Interviewer: What is the target?

Designer: It is a phage integrase central domain-containing protein from Moraxella caprae, possibly just one domain of it. The site is a largely helical surface mixing charged, polar and hydrophobic side chains.

Interviewer: The target sequence is: MDPLENRDAQKQNELIKRANTLNHFIDEWQTIQHAKNLAPDTYRKQNDNTARIRKSLGHLQITDISPATIIEFVNDIQKTRIYKGIEVKGVLKSILQIAVSRRIINHNPASDLTGTYT

The starting binder, a nanobody, is: QVKLEESGGGSVQAGGSLRLSCAASGHILSIYLMGWFRQVPGKEREGVARIISSDGVAWYADSVRDRFTISQDNAKNTVYLQMNSLKLEDTAIYYCTLSQPKEPGSGEFETVWGQGTQVTVSS

Structure prediction before any mutation:
């Protein structure tokens, strides 16, 4: 295989992998929110919620995110901050809905979670 | 560095149509937001229409919904604003914008503004 062709294939594979991470869908979700020209305080709140998601789940492939993964993440937040966990769960569900709409996944794994506060 | 090249403005009678174009070049990510703001002298800039590169979903100000249509040609990183049924109140300087994350995954955004294109609607 030509070394130059191998470099191009590796770069393309890395781009595909990044396009299917939760971080990619968080970026898309935030870009959509930016279109709404929201108040600065609303952006600050959204940025806090997405930062929590990025830290814990952002690097995962979208197809590796299960309901169990989400329950564990949300429950960890809700040990001390029940309403923050509800808020973050809602944002995460909205982000994952983008992946459902793009047919990367068939079901939203954040739908109808048992074991988290509502 | 992102550059925006704007075209298509001008003068038209009320009820007429104009089409604006904006082509982006430079360091453009796969996910970006392009569109227009407008400004009447002495007033703040207001959003007019925006479209996201990923799936072409558009947002419109209430004052232009059903009269203006934003569209994109992603192969050229170009957006178009078809402005129909123009009113005197649509007279303004129209600024193309591009917004994107500074880096993938950063959560920080950058916005680039065009130089502006005059649109004048007369009776």
């Amino acid at each position: 295989m030509d070394p130059l062709e191998n470099r191009d294939a590796q770069k393309q594979n890395e781009l595909i992998k990044r396009a299917n991470t939760l971080n990619h869908f968080i970026d898309e979700w935030q870009t959509i929110q930016h279109a709404k020209n929201l108040a600065p305080d609303t952006y600050r709140k959204q940025n806090d919620n997405t930062a929590r998601i990025r830290k814990s789940l952002g690097h995962l492939q979208i197809t590796d995110i299960s309901p169990a993964t989400i329950i564990e993440f949300v429950n960890d937040i809700q040990k001390t901050r029940i309403y923050k966990g509800i808020e973050v769960k809602g944002v995460l569900k909205s982000i994952l809905q983008i992946a459902v709409s793009r047919r990367i996944i068939n079901h939203n794994p954040a739908s109808d979670l048992t074991g988290t506060y509502t | 560095q992102v550059k925006l090249e704007e075209s298509g403005g001008g003068s038209v009678q009320a009820g007429g149509s104009l089409r604006l174009s904006c082509a982006a070049s430079g360091h453009i990510l796969s996910i970006y937001l392009m569109g227009w703001f407008r400004q009447v002298p002495g007033k703040e800039r207001e959003g007019v229409a925006r479209i996201i590169s990923s799936d072409g979903v558009a947002w419109y100000a209430d004052s232009v919904r059903d009269r203006f249509t934003i569209s994109q040609d992603n192969a050229k990183n170009t957006v178009y604003l078809q402005m129909n049924s123009l009113k005197l109140e649509d007279t303004a300087i129209y600024y193309c914008t591009l917004s994107q994350p500074k880096e993938p995954g950063s959560g920080e955004f950058e916005t680039v503004w065009g130089q502006g294109t005059q649109v004048t609607v007369s009776s």

How do they meet?

Designer: All three binder loops, CDR1 to CDR3, touch the target, mainly from its H24 to A35. Numbering is sequential along each chain, with no antibody scheme. Every structure and binding outcome here is computed, not measured.

Interviewer: What happens with S to K at position 99 and P to F at 101, both in CDR3?

Designer: Predicted affinity falls sharply. Originally S99 grazes the target's H34, and P101 rests against its D27. Both replacements are larger and may crowd the interface, but the mutant has no reliable pose to check.

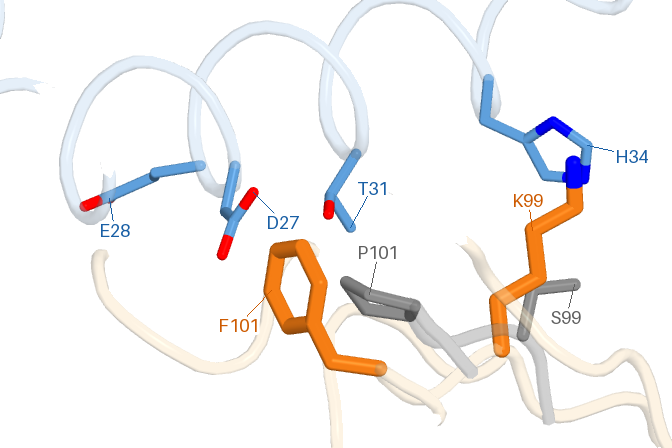
S99K and P101F overlaid on the earlier pose near target D27 and H34, with old side chains gray, new ones orange and target residues blue. In every panel, a dashed line is a polar contact in that particular model; the text counts only contacts that most of the models share.

Interviewer: And R to E at position 50 with I to Q at 52, in CDR2?

Designer: That scores far below the start. R50 donates a hydrogen bond to the target's H34 backbone, which glutamate cannot ordinarily do, and I52 offers a nonpolar surface to its T31 and I32. Either loss could matter; no dependable complex emerges.

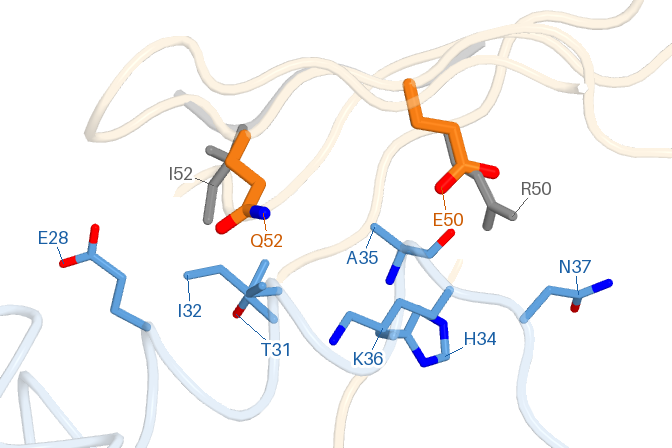
R50E and I52Q overlaid on the earlier pose near target T31, I32 and H34.

Interviewer: What about I to P at position 31, in CDR1, and G to Y at 105?

Designer: The pair is predicted to be harmless, with no clear gain, so the start remains the current lead. I31 touches the target's H24, E28 and T31, whereas proline keeps only E28. Y105 retains glycine's backbone hydrogen bonds to target D27 and R54 while lying against N23, H24 and D27. Gains and losses may cancel.

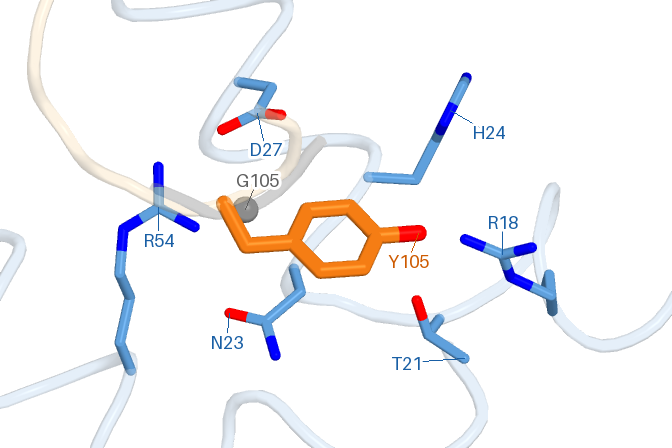
G105Y beside target N23, H24, D27 and R54.

Interviewer: Suppose L becomes A at position 33, and S becomes A at 106?

Designer: The mutant is expected to be a much weaker binder, and its placement is uncertain. L33 sits against the target's H34 and A35, while S106 has no consistent partner. Shortening the leucine is the likelier cause, though it isn't tested alone.

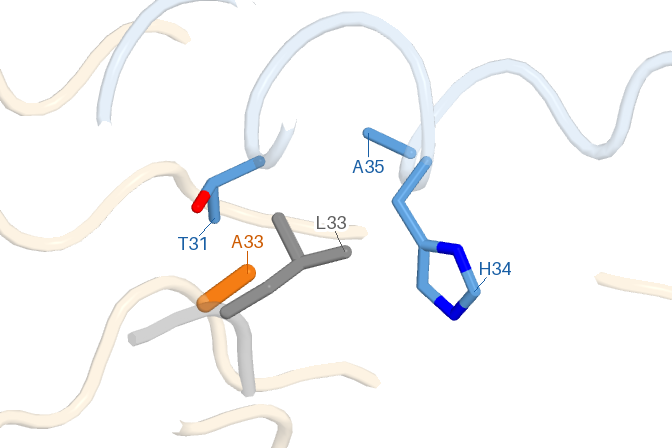
L33A overlaid on the earlier pose near target T31, H34 and A35.

Interviewer: How does I to K at position 31 fare with G to N at 107?

Designer: It is a far poorer predicted binder. Lysine brings charge where I31 meets the target's H24, E28 and T31. Asparagine adds a side chain where G107 skims the target's Q30 and R54. Without a trustworthy pose, neither can be singled out.

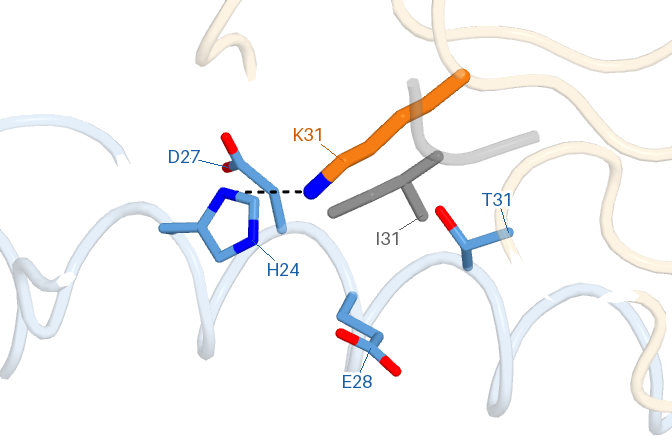
I31K near target H24, D27, E28 and T31.

Interviewer: Take I to A at position 52 and V to F at 57.

Designer: Predicted affinity rises, and this becomes the current lead. A52 only brushes the target's I32, giving up isoleucine's closer fit against T31 and I32. F57 reaches target K36, where valine had no steady partner; an aromatic ring can lie along lysine's hydrocarbon stem.

The binder also shifts. Its I31 leaves the earlier contacts and hydrogen-bonds through its backbone to target R102, while its Y32 settles against target E28 and T31. The benefit may come from this reseating, with neither substitution isolated.

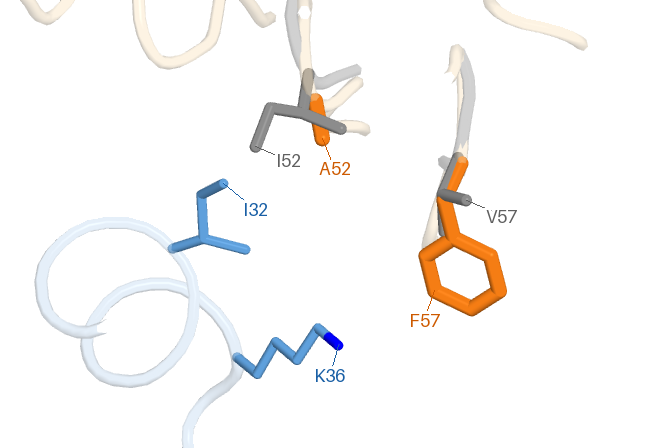
I52A and V57F near target I32 and K36, with the old binder overlaid on the new pose.

Interviewer: From there, what of A to P at position 52 and G to L at 107?

Designer: Together they are predicted to be very harmful, leaving no credible pose. In the current lead, A52 lies just beside target I32, and G107's backbone hydrogen-bonds to target D27. Proline restricts the backbone and leucine lacks glycine's freedom, so either loop might be distorted.

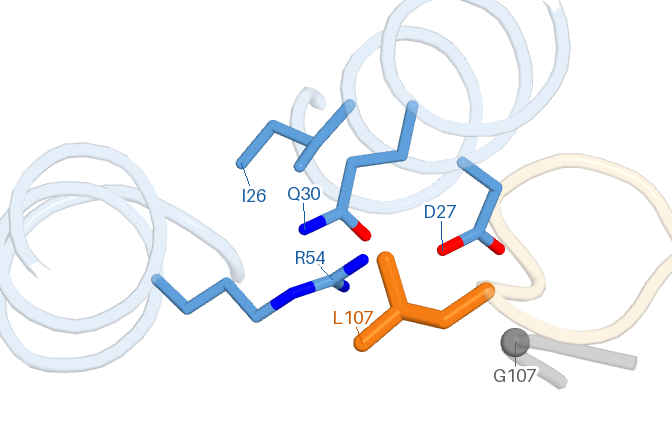
G107L overlaid on the earlier pose near target D27, Q30 and R54.

Interviewer: And A to W at position 52 with W to F at 59?

Designer: This scores far below the current lead and binds in a different modelled orientation. W52 touches the target's E28, T31, I32 and R102, much more than alanine does. But F59 keeps only target I32, losing tryptophan's contacts with A35 and K36 and its hydrogen bond to the A35 backbone. Phenylalanine has no ring NH to donate, and the added bulk at 52 evidently doesn't rescue the mutant.

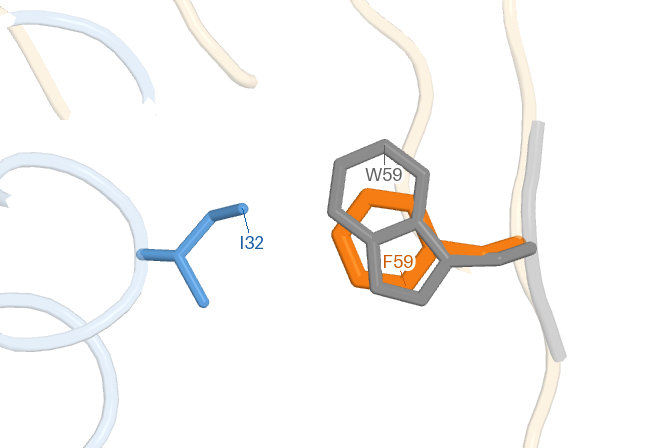
W59F beside target I32, with the old binder overlaid on the new pose.

Interviewer: What comes of S to G at position 99 and G to R at 107?

Designer: Predicted affinity drops steeply, and the pose is unresolved. S99 only grazes target T31. Arginine might seem suited to the target's acidic D27, but G107 binds it through the backbone, a geometry that a side chain could disturb.

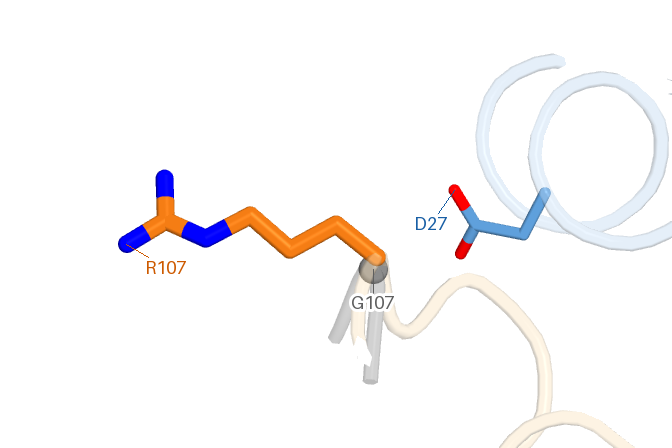
G107R overlaid on the earlier pose near target D27.

Interviewer: How about F to W at position 57 and G to K at 107?

Designer: A much weaker binder is expected, with no reliable placement. Tryptophan enlarges the ring beside target K36, and lysine replaces the glycine bonded to target D27. The recurring trouble at 107 suggests a need for glycine, although another substitution always accompanies it.

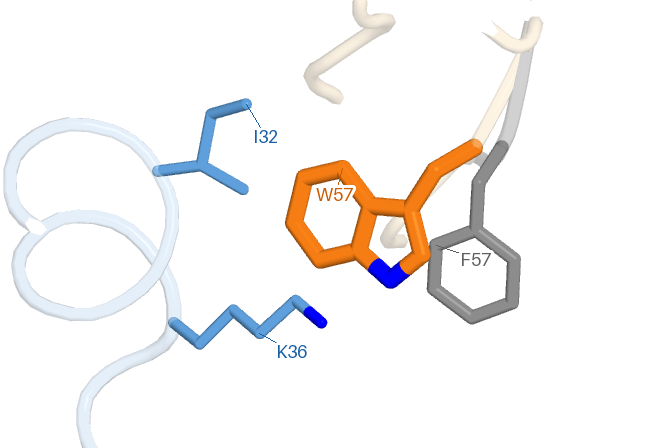
F57W overlaid on the earlier pose near target I32 and K36.

Interviewer: Consider S to R at position 54 and S to T at 99.

Designer: The mutant is a much poorer predicted binder. The binder's S54 nestles against target R102, so arginine could bring crowding and charge repulsion. Threonine adds a branch where S99 skims target T31. With no convincing complex, these remain guesses.

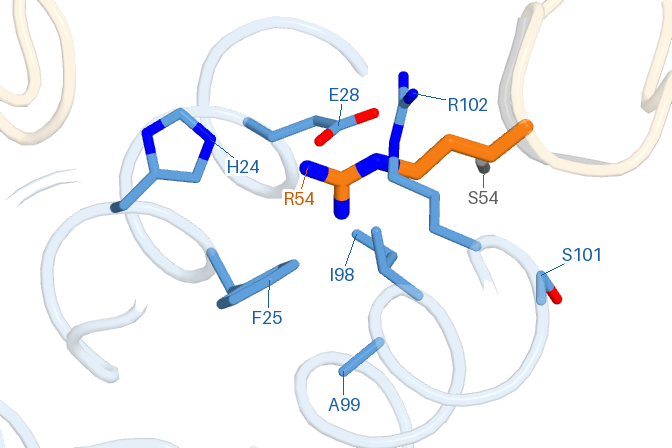
S54R overlaid on the earlier pose near target E28, I98 and R102.

Interviewer: What about S to N at position 30 and G to Q at 105?

Designer: Predicted affinity falls, despite new contacts. Both original residues touch the target only lightly; now N30 hydrogen-bonds to its R102 and Q105 meets its A19. However, the binder's P104 loses target A19, and G107 loses its bond to target D27. Glutamine may be displacing CDR3.

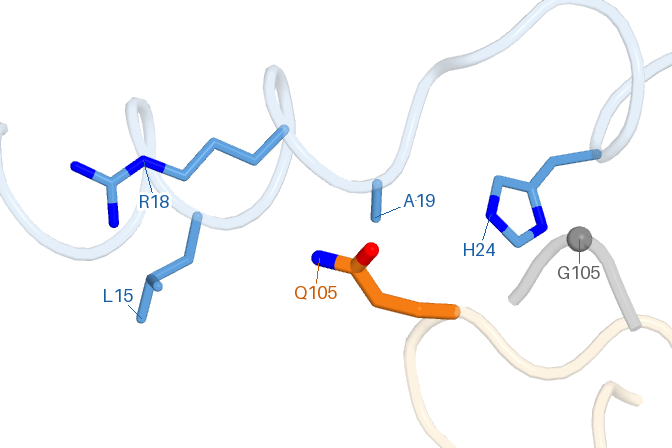
G105Q near target R18, A19 and H24, with the old binder overlaid on the new pose.

Interviewer: And Y to F at position 32 with S to H at 53?

Designer: That scores far above the current lead and replaces it. F32 keeps tyrosine's contacts with the target's H24, D27, E28 and T31, so the hydroxyl appears dispensable. Where S53 hardly reaches target R102, H53 hydrogen-bonds to it, as a neutral histidine can by accepting from arginine. The binder's S106 also gains a backbone bond to target D27. The new bonds plausibly help, but the substitutions' shares are unknown.

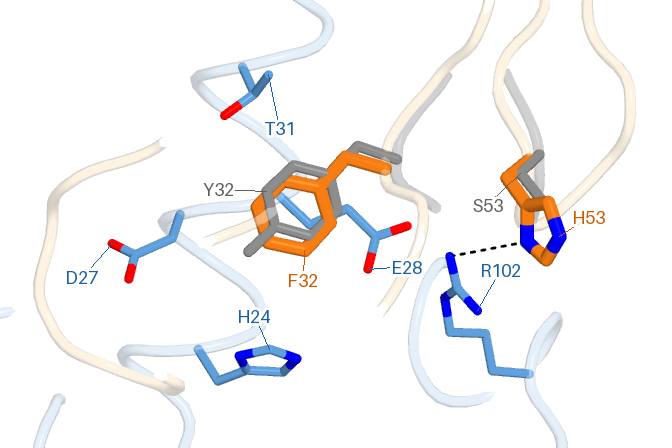
Y32F and S53H beside target H24, D27, E28, T31 and R102.

Interviewer: What follows from I to L at position 31 and S to T at 54?

Designer: These are predicted to be strongly harmful, however conservative they look. The binder's I31 and S54 both engage target R102. In a shifted pose, L31 instead meets target D27 and E28, and T54 hydrogen-bonds to E28. The binder's F32 loses target H24, D27 and E28, which the new contacts apparently cannot offset.

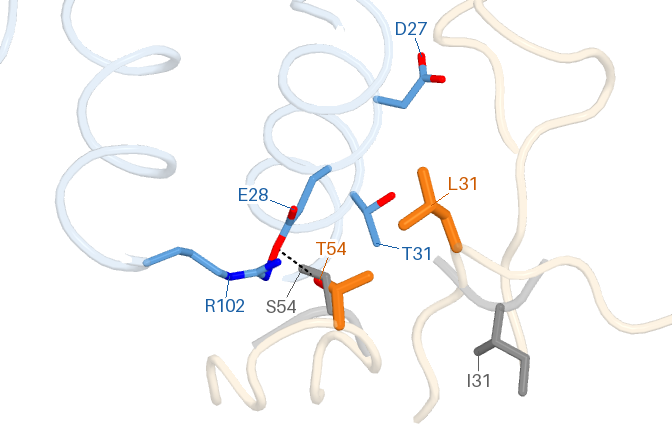
I31L and S54T near target D27, E28 and R102, with the old binder overlaid on the new pose.

Interviewer: And I to E at position 31 with L to V at 33?

Designer: Predicted affinity falls a long way, again with a shift. E31 gives up the backbone bond to target R102 and lies against D27 and T31, an unpromising place for another acid. V33 keeps target T31 and A35 but trades I32 for H34. The binder's F32 suffers the same losses as before, suggesting that its seating matters.

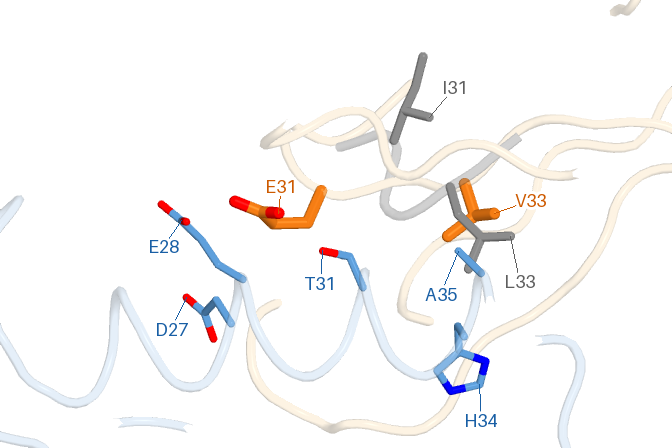
I31E and L33V near target D27, T31, H34 and A35, with the old binder overlaid on the new pose.

Interviewer: What about F to Y at position 32 and S to T at 54?

Designer: The mutant scores far below the current lead, with no dependable pose. Y32 restores a hydroxyl to the ring covering target H24, D27, E28 and T31, while T54 adds a methyl beside target R102. Earlier leads accommodate tyrosine, and both T54 mutants fare badly, so threonine is suspect, though not isolated.

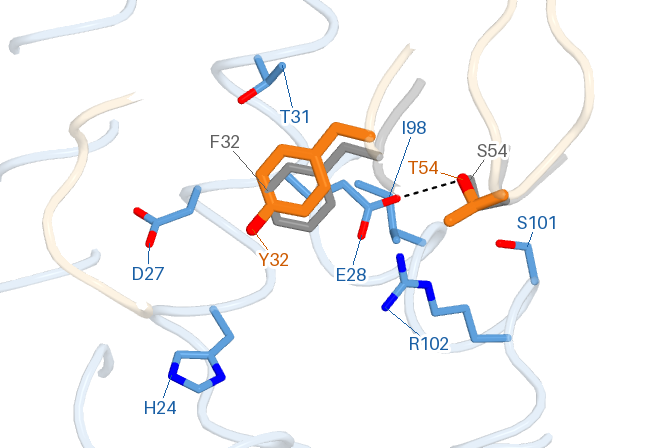
F32Y and S54T overlaid on the earlier pose near target H24, E28, T31 and R102.

Interviewer: Which design comes out best overall?

Designer: The one carrying I to A at 52, V to F at 57, Y to F at 32 and S to H at 53. It is a far better predicted binder than the start, with a confidently modelled interface: QVKLEESGGGSVQAGGSLRLSCAASGHILSIFLMGWFRQVPGKEREGVARIAHSDGFAWYADSVRDRFTISQDNAKNTVYLQMNSLKLEDTAIYYCTLSQPKEPGSGEFETVWGQGTQVTVSS

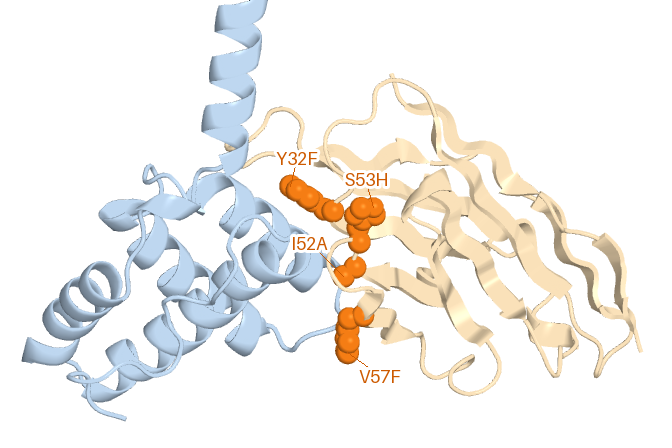
The whole final complex, with the target pale blue, the binder pale orange and side chains that differ from the start as orange spheres.

Interviewer: So what does this target want from a binder?

Designer: The predictions favor an aromatic ring at binder position 32 over the target's H24 to T31 stretch, leucine at 33 against its T31, I32 and A35, and tryptophan at 59 bonding to its A35 backbone. Target R102 is best met by the binder's I31 backbone, an acceptor such as H53 and a small S54. Small A52 paired with F57 is favored, although F57's contact with target K36 is not a steady feature of the final model.

In CDR3, P104 meets target R18 and A19, the S106 and G107 backbones bond to target D27, and F109 touches target T31. Since every substitution comes paired, the cautions are tentative: avoid replacing G107, enlarging S54, shortening L33, putting charge at 31, or gaining contacts at the cost of the pose that holds F32 in place.